# Fitting a nanobody to the helix and strand of an ACT domain

The surface this nanobody covers is a helix, a short loop and a beta strand on an ACT domain-containing protein from Oscillibacter sp. All structures and binding outcomes here come from computation, and none has been measured in a lab.

Target sequence: MVQPFNNMRSGRIITFYSLLKDKPGVLSTVLSLFAASGANILTINQSIPTNGCAAVTISAETSDMTVALDEMVERIISEREIIKFEILAG

Starting nanobody, 124 residues: QVQLVESVGGLVQPGDSLRLSCAASGPTFSSYVIAWFRQVPGKEREFVSHILGSGSARYADSVEGRFTISRDSAKRTVYLQMNTLAPEDTAAYYCAAIPLYRFHPGNPDYYESWGQGTLVTVSS

The two are predicted to dock like this:
């Protein structure tokens, strides 16, 4: 019998919360860093910008990433337009 | 969880340099972003600088070009090199740690660990 846990690597979906400056190109830069790291983006949910900032929640499959999760996160938060970036606890 | 100890600060003249260190102990040093904040009595703590595990750094506008943050992973120590000091840099300086996955560098309420603080005085 194949248990759901036999697919744990493909079930490594992580939800990221970010607060971004509302400025052209910021979101696309973040998404490009996900893609460059081999993270497979499943959902993107962006709020209507408030006070010049937008909240963006991204869910991604991470089991086949080409870089470590810490490295991807560090690349993203190195961008000056990122105000907040965190992994949401399930 | 991570424990932080700042070096002794000091009294210096305008234009002088001073280097602060923040020694970290405890588990998972590399999993934290280490930052410096400063506080003038009667005001809120102000972000100064942070450094990532990779060495990537960010600075408040008021110190950029004058201050440099660096880290030595072997010694588990972060340094703040403060050049061209001016009276407005007078403050208590604190190092602080926030988990990499809860990154919010400008908000002191998100930082889990704080040093005891060290006074830097720049007098004329």

Numbering runs sequentially along each chain, with no antibody scheme. The target's helix presents D70, V73, E74, I77 and S78, its loop E79, R80 and I82, and its strand I83 through I87. The nanobody's CDR2 meets the helix and loop, while CDR3 spans helix and strand. Each candidate is built on the current lead and compared with it.

## L100->V

The binder's L100, in CDR3, rests against D70, V73 and E74 on the target helix. With valine there, the candidate ranks better and becomes the current lead.

V100 keeps those neighbors and adds I77, so a compact, branched side chain seems to suit this spot. Elsewhere, the binder's F103 gains contact with K84 and H104 a hydrogen bond to E86. Meanwhile, S54 and S56 each lose a hydrogen bond to the helix, and Y101 leaves the target's L69.

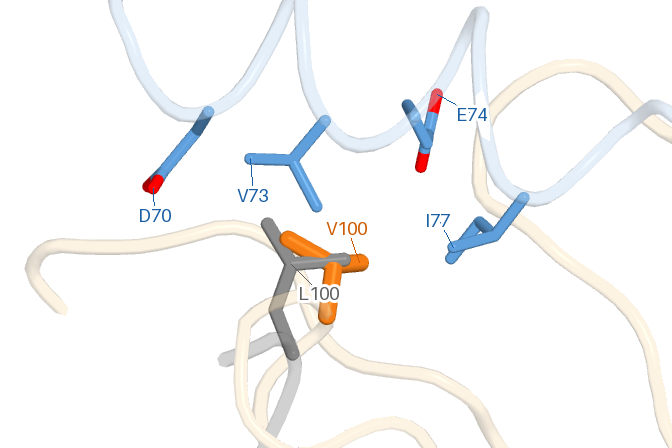
L100->V beside D70, V73, E74 and I77, with the old side chain in gray, the new one in orange and target residues in blue. The close-ups each come from a single predicted structure, whose polar contacts are dashed; some don't hold up in repeat predictions, and the text doesn't count them.

## G53->S

G53, in CDR2, hydrogen-bonds through its backbone to the target's E74. The serine candidate ranks far worse.

It has no reliable modelled placement on the target. Glycine may be needed because it fits where space is tight and allows backbone angles that other residues resist.

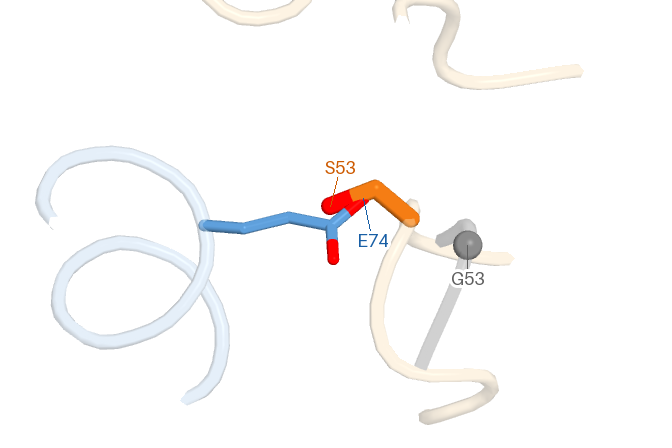
G53->S laid onto the earlier design's pose, with target E74.

## L52->M

Next door, the binder's L52 lies against E74, I77 and S78 of the helix. Methionine ranks far worse here.

The prediction settles on no convincing complex. Methionine is also hydrophobic, so its longer, more flexible shape is the likelier problem.

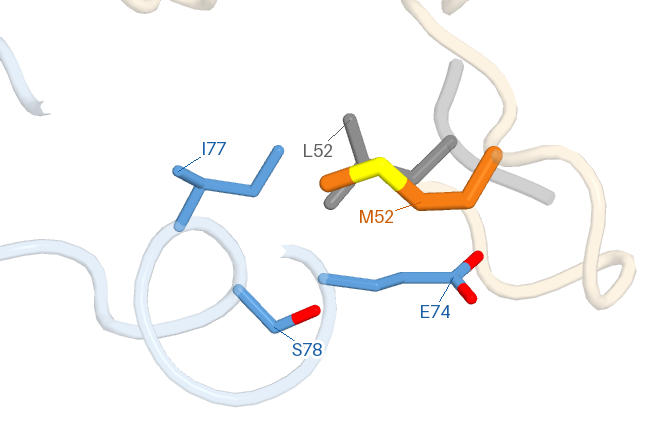
L52->M with target E74, I77 and S78.

## S56->F

S56, a small CDR2 residue, touches the target's S78 at the end of the helix. Swapping in phenylalanine gives a much worse ranking.

F56 still touches S78, but the binder's R58 loses its hydrogen bond to the backbone of I82. The bulky ring may disturb how CDR2 sits against the loop.

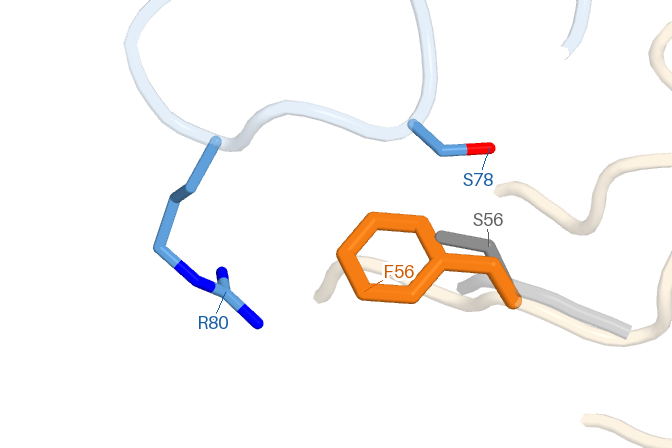
S56->F with target S78 and R80.

## G53->D + R58->Q

This pair replaces G53, with its backbone bond to E74, and R58, which hydrogen-bonds to the target backbone at I77, E79 and I82 and leans on R80. The candidate ranks far worse.

No dependable pose emerges. Aspartate would put negative charge near E74, and glutamine lacks arginine's reach, but the pair alone cannot apportion the blame.

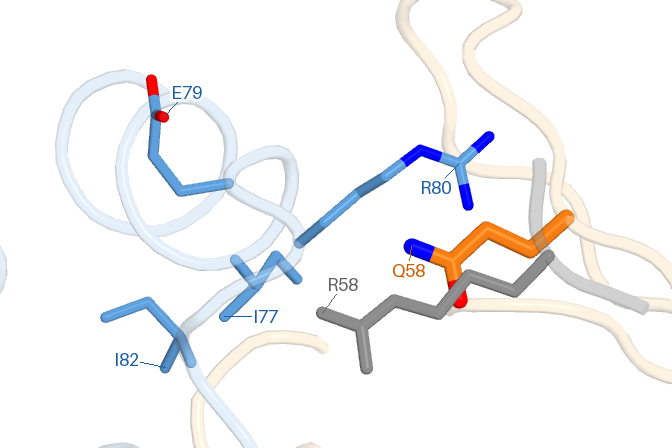
R58->Q, one mutation of the pair, with target I77, E79, R80 and I82.

## L52->K

Lysine now replaces the leucine that covers the target's E74, I77 and S78. It ranks far below the current lead.

The binding arrangement is left uncertain, although lysine could in principle pair with E74. As with methionine, a long, unbranched chain may fit poorly here.

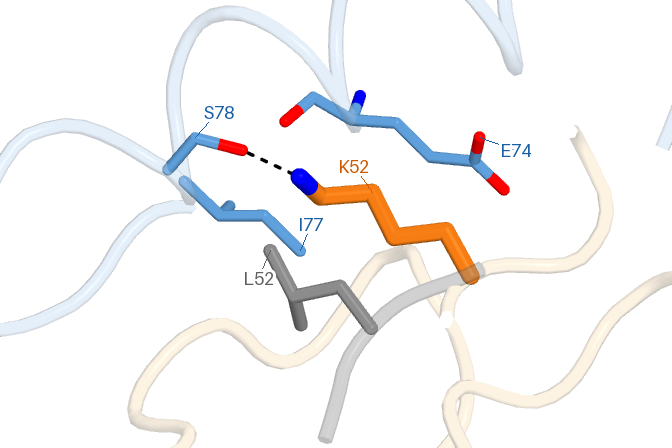
L52->K with target E74, I77 and S78.

## R58->G + Y101->N

R58 bonds to the backbone around the target loop. Y101, in CDR3, lies against the target's I87 and shares a backbone hydrogen bond with it. Together, the mutations rank far worse.

The model cannot place this candidate with confidence. Glycine removes the side chain that holds the loop, and asparagine gives up the ring beside I87, so either or both could be responsible.

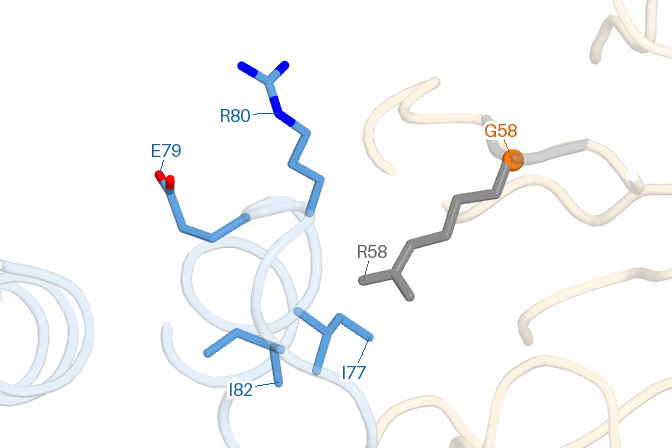
R58->G laid onto the earlier design's pose, with target I77, E79, R80 and I82.

## S31->Y + S56->Y

Two binder serines become tyrosines: S31 in CDR1, which only grazes D70, and S56, which touches S78. The result ranks much worse.

There is no trustworthy pose to inspect. The earlier phenylalanine makes a ring at 56 the natural suspect, though Y31 may contribute.

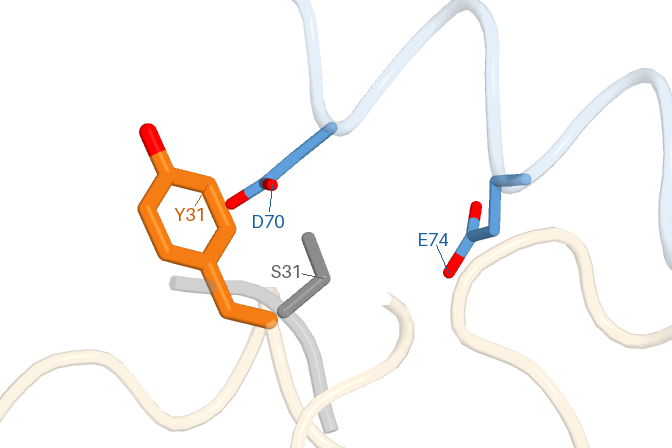
S31->Y laid onto the earlier design's pose, with target D70 and E74.

## S56->T

Threonine adds one methyl group to the serine beside the target's S78. The ranking is essentially unchanged, and the current lead keeps serine.

T56 makes the same contact. The position appears to tolerate a little extra volume without profiting from it.

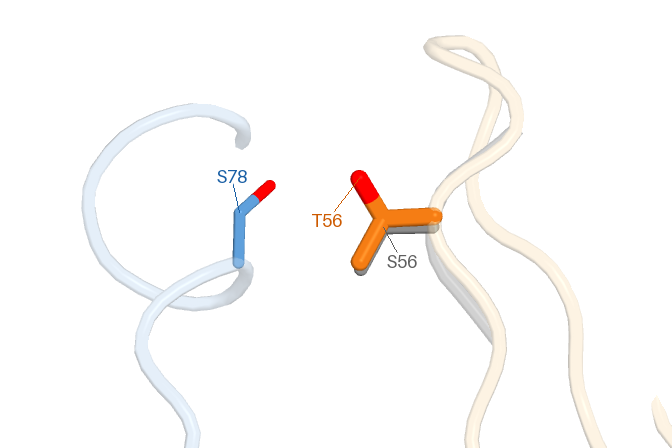
S56->T with target S78.

## R58->Q

This time R58, with its bonds to the backbone of I77, E79 and I82, changes alone. Glutamine ranks worse.

Q58 merely brushes the target from I77 to R80. The binder's H104 trades its bond to E86 for one to the I83 backbone, and Y110 engages K84, but this apparently cannot replace arginine's hold on several backbone oxygens. The drop is milder than with G53->D included, suggesting that aspartate did harm of its own.

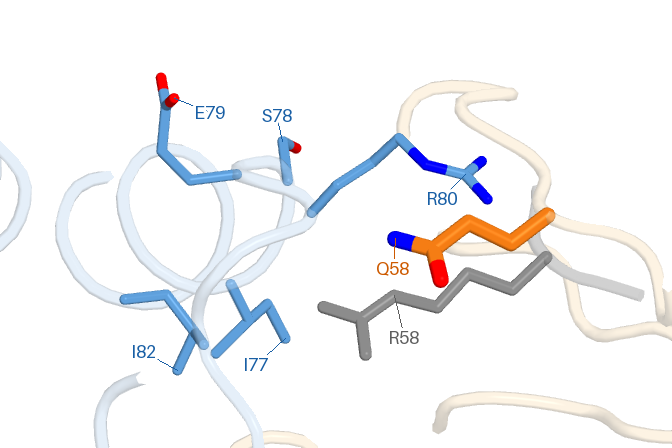
R58->Q with target I77, S78, E79, R80 and I82.

## R102->N

R102, in CDR3, makes only glancing contact with F85 and E86 on the target strand. With asparagine, the candidate ranks worse.

N102 is just as marginal, so the contacts do not explain the drop. Losing a positive charge near E86 is one possibility.

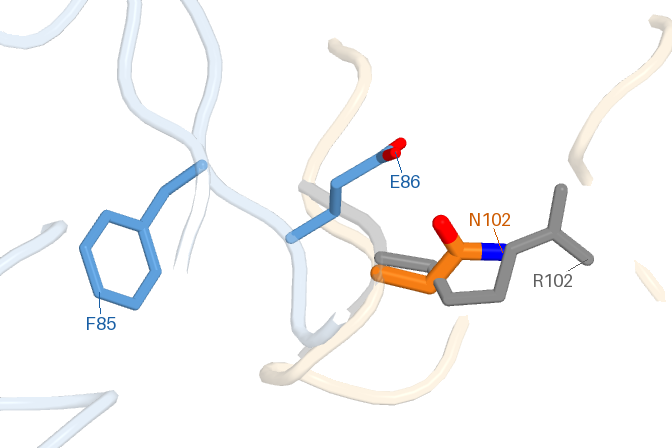
R102->N with target F85 and E86.

## H104->F

The binder's H104 sits against K84 and E86 and hydrogen-bonds to the latter. Phenylalanine ranks better, and this candidate takes over as the current lead.

F104 gives up E86 and lies against I83 and K84, while the binder's Y110 gains contact and a hydrogen bond with K84. Covering isoleucine and the hydrocarbon stem of lysine with a nonpolar ring seems worth more than the lost bond.

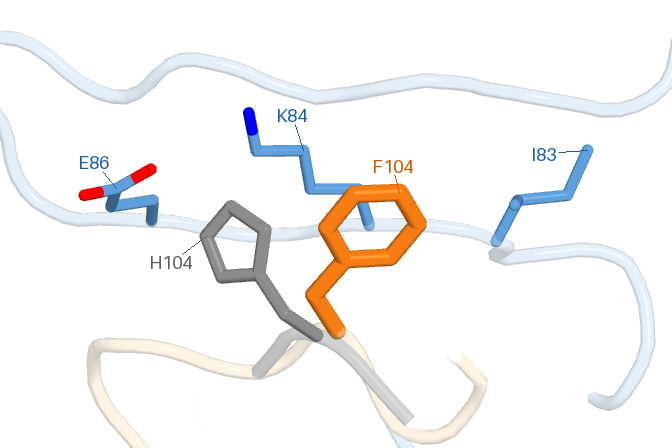
H104->F with target I83, K84 and E86.

## L52->I + F104->L

In the current lead, L52 touches I77 and S78 on the helix, and F104 covers I83 and K84 on the strand. Changing both ranks far worse.

I52 adds contact with E74, but neighboring G53 loses its backbone bond to that residue. L104 holds K84 and loses I83. Either loss could matter, and the two are not separated.

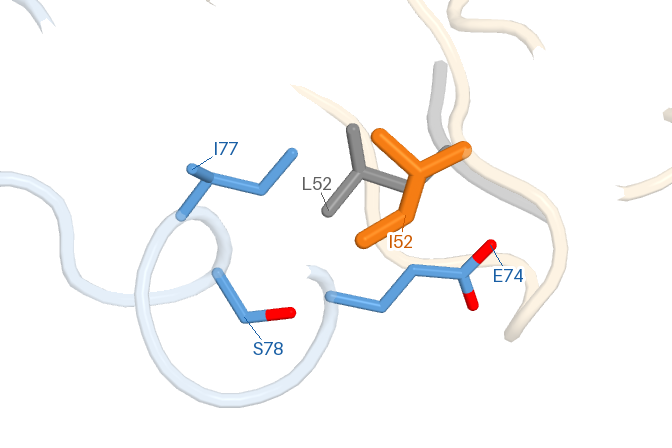
L52->I, one mutation of the pair, with target E74, I77 and S78.

## F103->Y

F103, in CDR3, nestles against the target's I77, I82 and F85 and pairs backbones with F85. Tyrosine ranks about level, so phenylalanine stays.

Y103 preserves the backbone bond and the contacts with I77 and F85. It loses I82, and the binder's R58 loses its bonds to I77 and I82. The retained ring may be what matters most, though the contacts leave unclear why these losses cost so little.

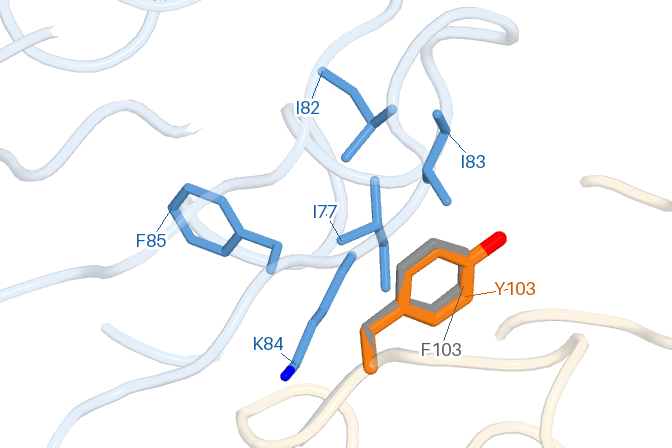
F103->Y with target I77, I82, I83, K84 and F85.

## L52->T + V100->I

Both binder residues face the helix: L52 touches I77 and S78, and V100 touches D70, V73 and I77. The pair ranks better and becomes the current lead.

T52 stays against I77 and hydrogen-bonds to E74, while I100 keeps valine's partners. The binder's S54 regains its bond to E74, S56 touches S78, and R102 forms a salt bridge with E86. A short hydroxyl-bearing residue plausibly suits a spot bordered by glutamate and isoleucine, but neither mutation can be credited alone.

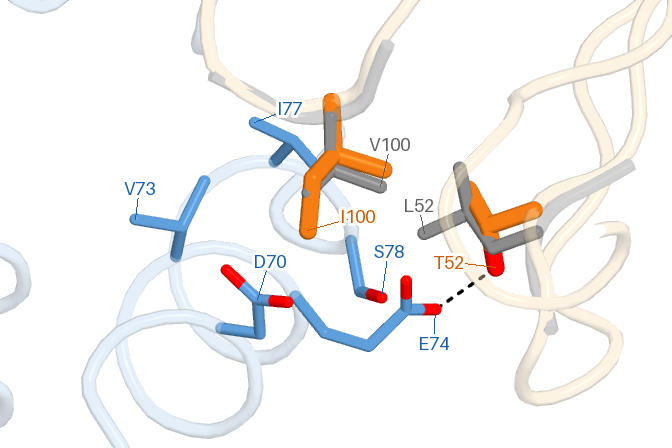
V100->I and L52->T with target D70, V73, E74, I77 and S78.

## S31->L

The binder's S31 lies just within reach of the target's D70. Leucine leaves the ranking about where it was and is not carried forward.

L31 makes fuller contact with D70, but a hydrocarbon side chain probably has little to offer a charged residue at the interface's edge.

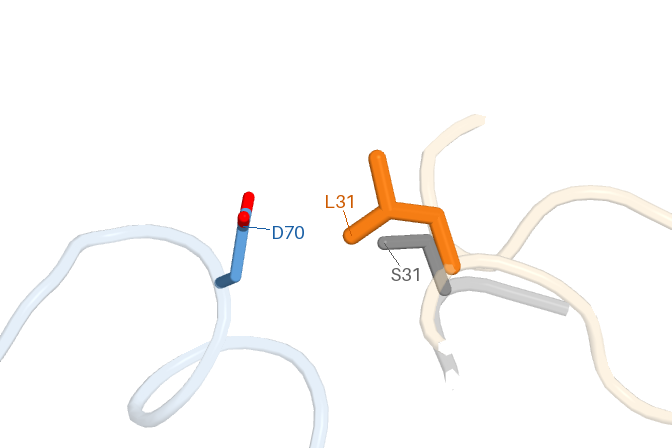
S31->L with target D70.

## The final design

The best design carries L52->T, L100->I (by way of valine) and H104->F. It ranks far better than the start, and its predicted interface is confident.

Final nanobody: QVQLVESVGGLVQPGDSLRLSCAASGPTFSSYVIAWFRQVPGKEREFVSHITGSGSARYADSVEGRFTISRDSAKRTVYLQMNTLAPEDTAAYYCAAIPIYRFFPGNPDYYESWGQGTLVTVSS

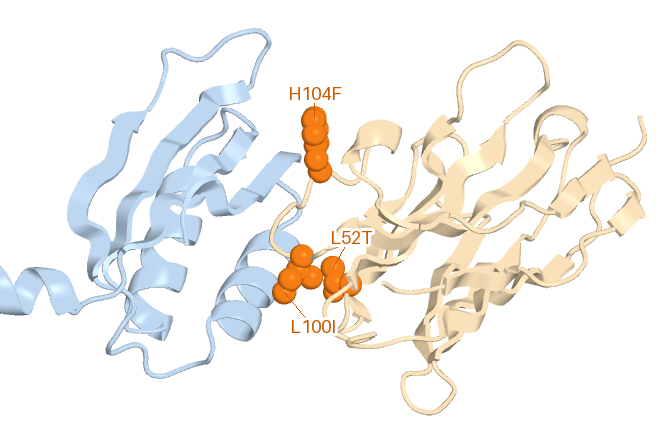
The final complex, with the target in pale blue, the binder in pale orange and side chains that differ from the start as orange spheres.

## What this target wants

Along the helix, the predictions favor a branched hydrophobic residue at binder position 100, valine or isoleucine, against the target's V73 and I77. They also favor hydroxyl groups at 52 and 54 for E74, although T52 appears only together with I100. At the loop, they favor arginine at 58, reaching the target backbone.

Along the strand, the favored design pairs backbones through Y101 and an aromatic residue at 103. It keeps R102 near E86, places phenylalanine at 104 over I83 and K84, and bonds to K84 through Y110.

The predictions argue against replacing G53, putting long, flexible chains at 52 or rings at 56, and giving up either arginine, R58 or R102.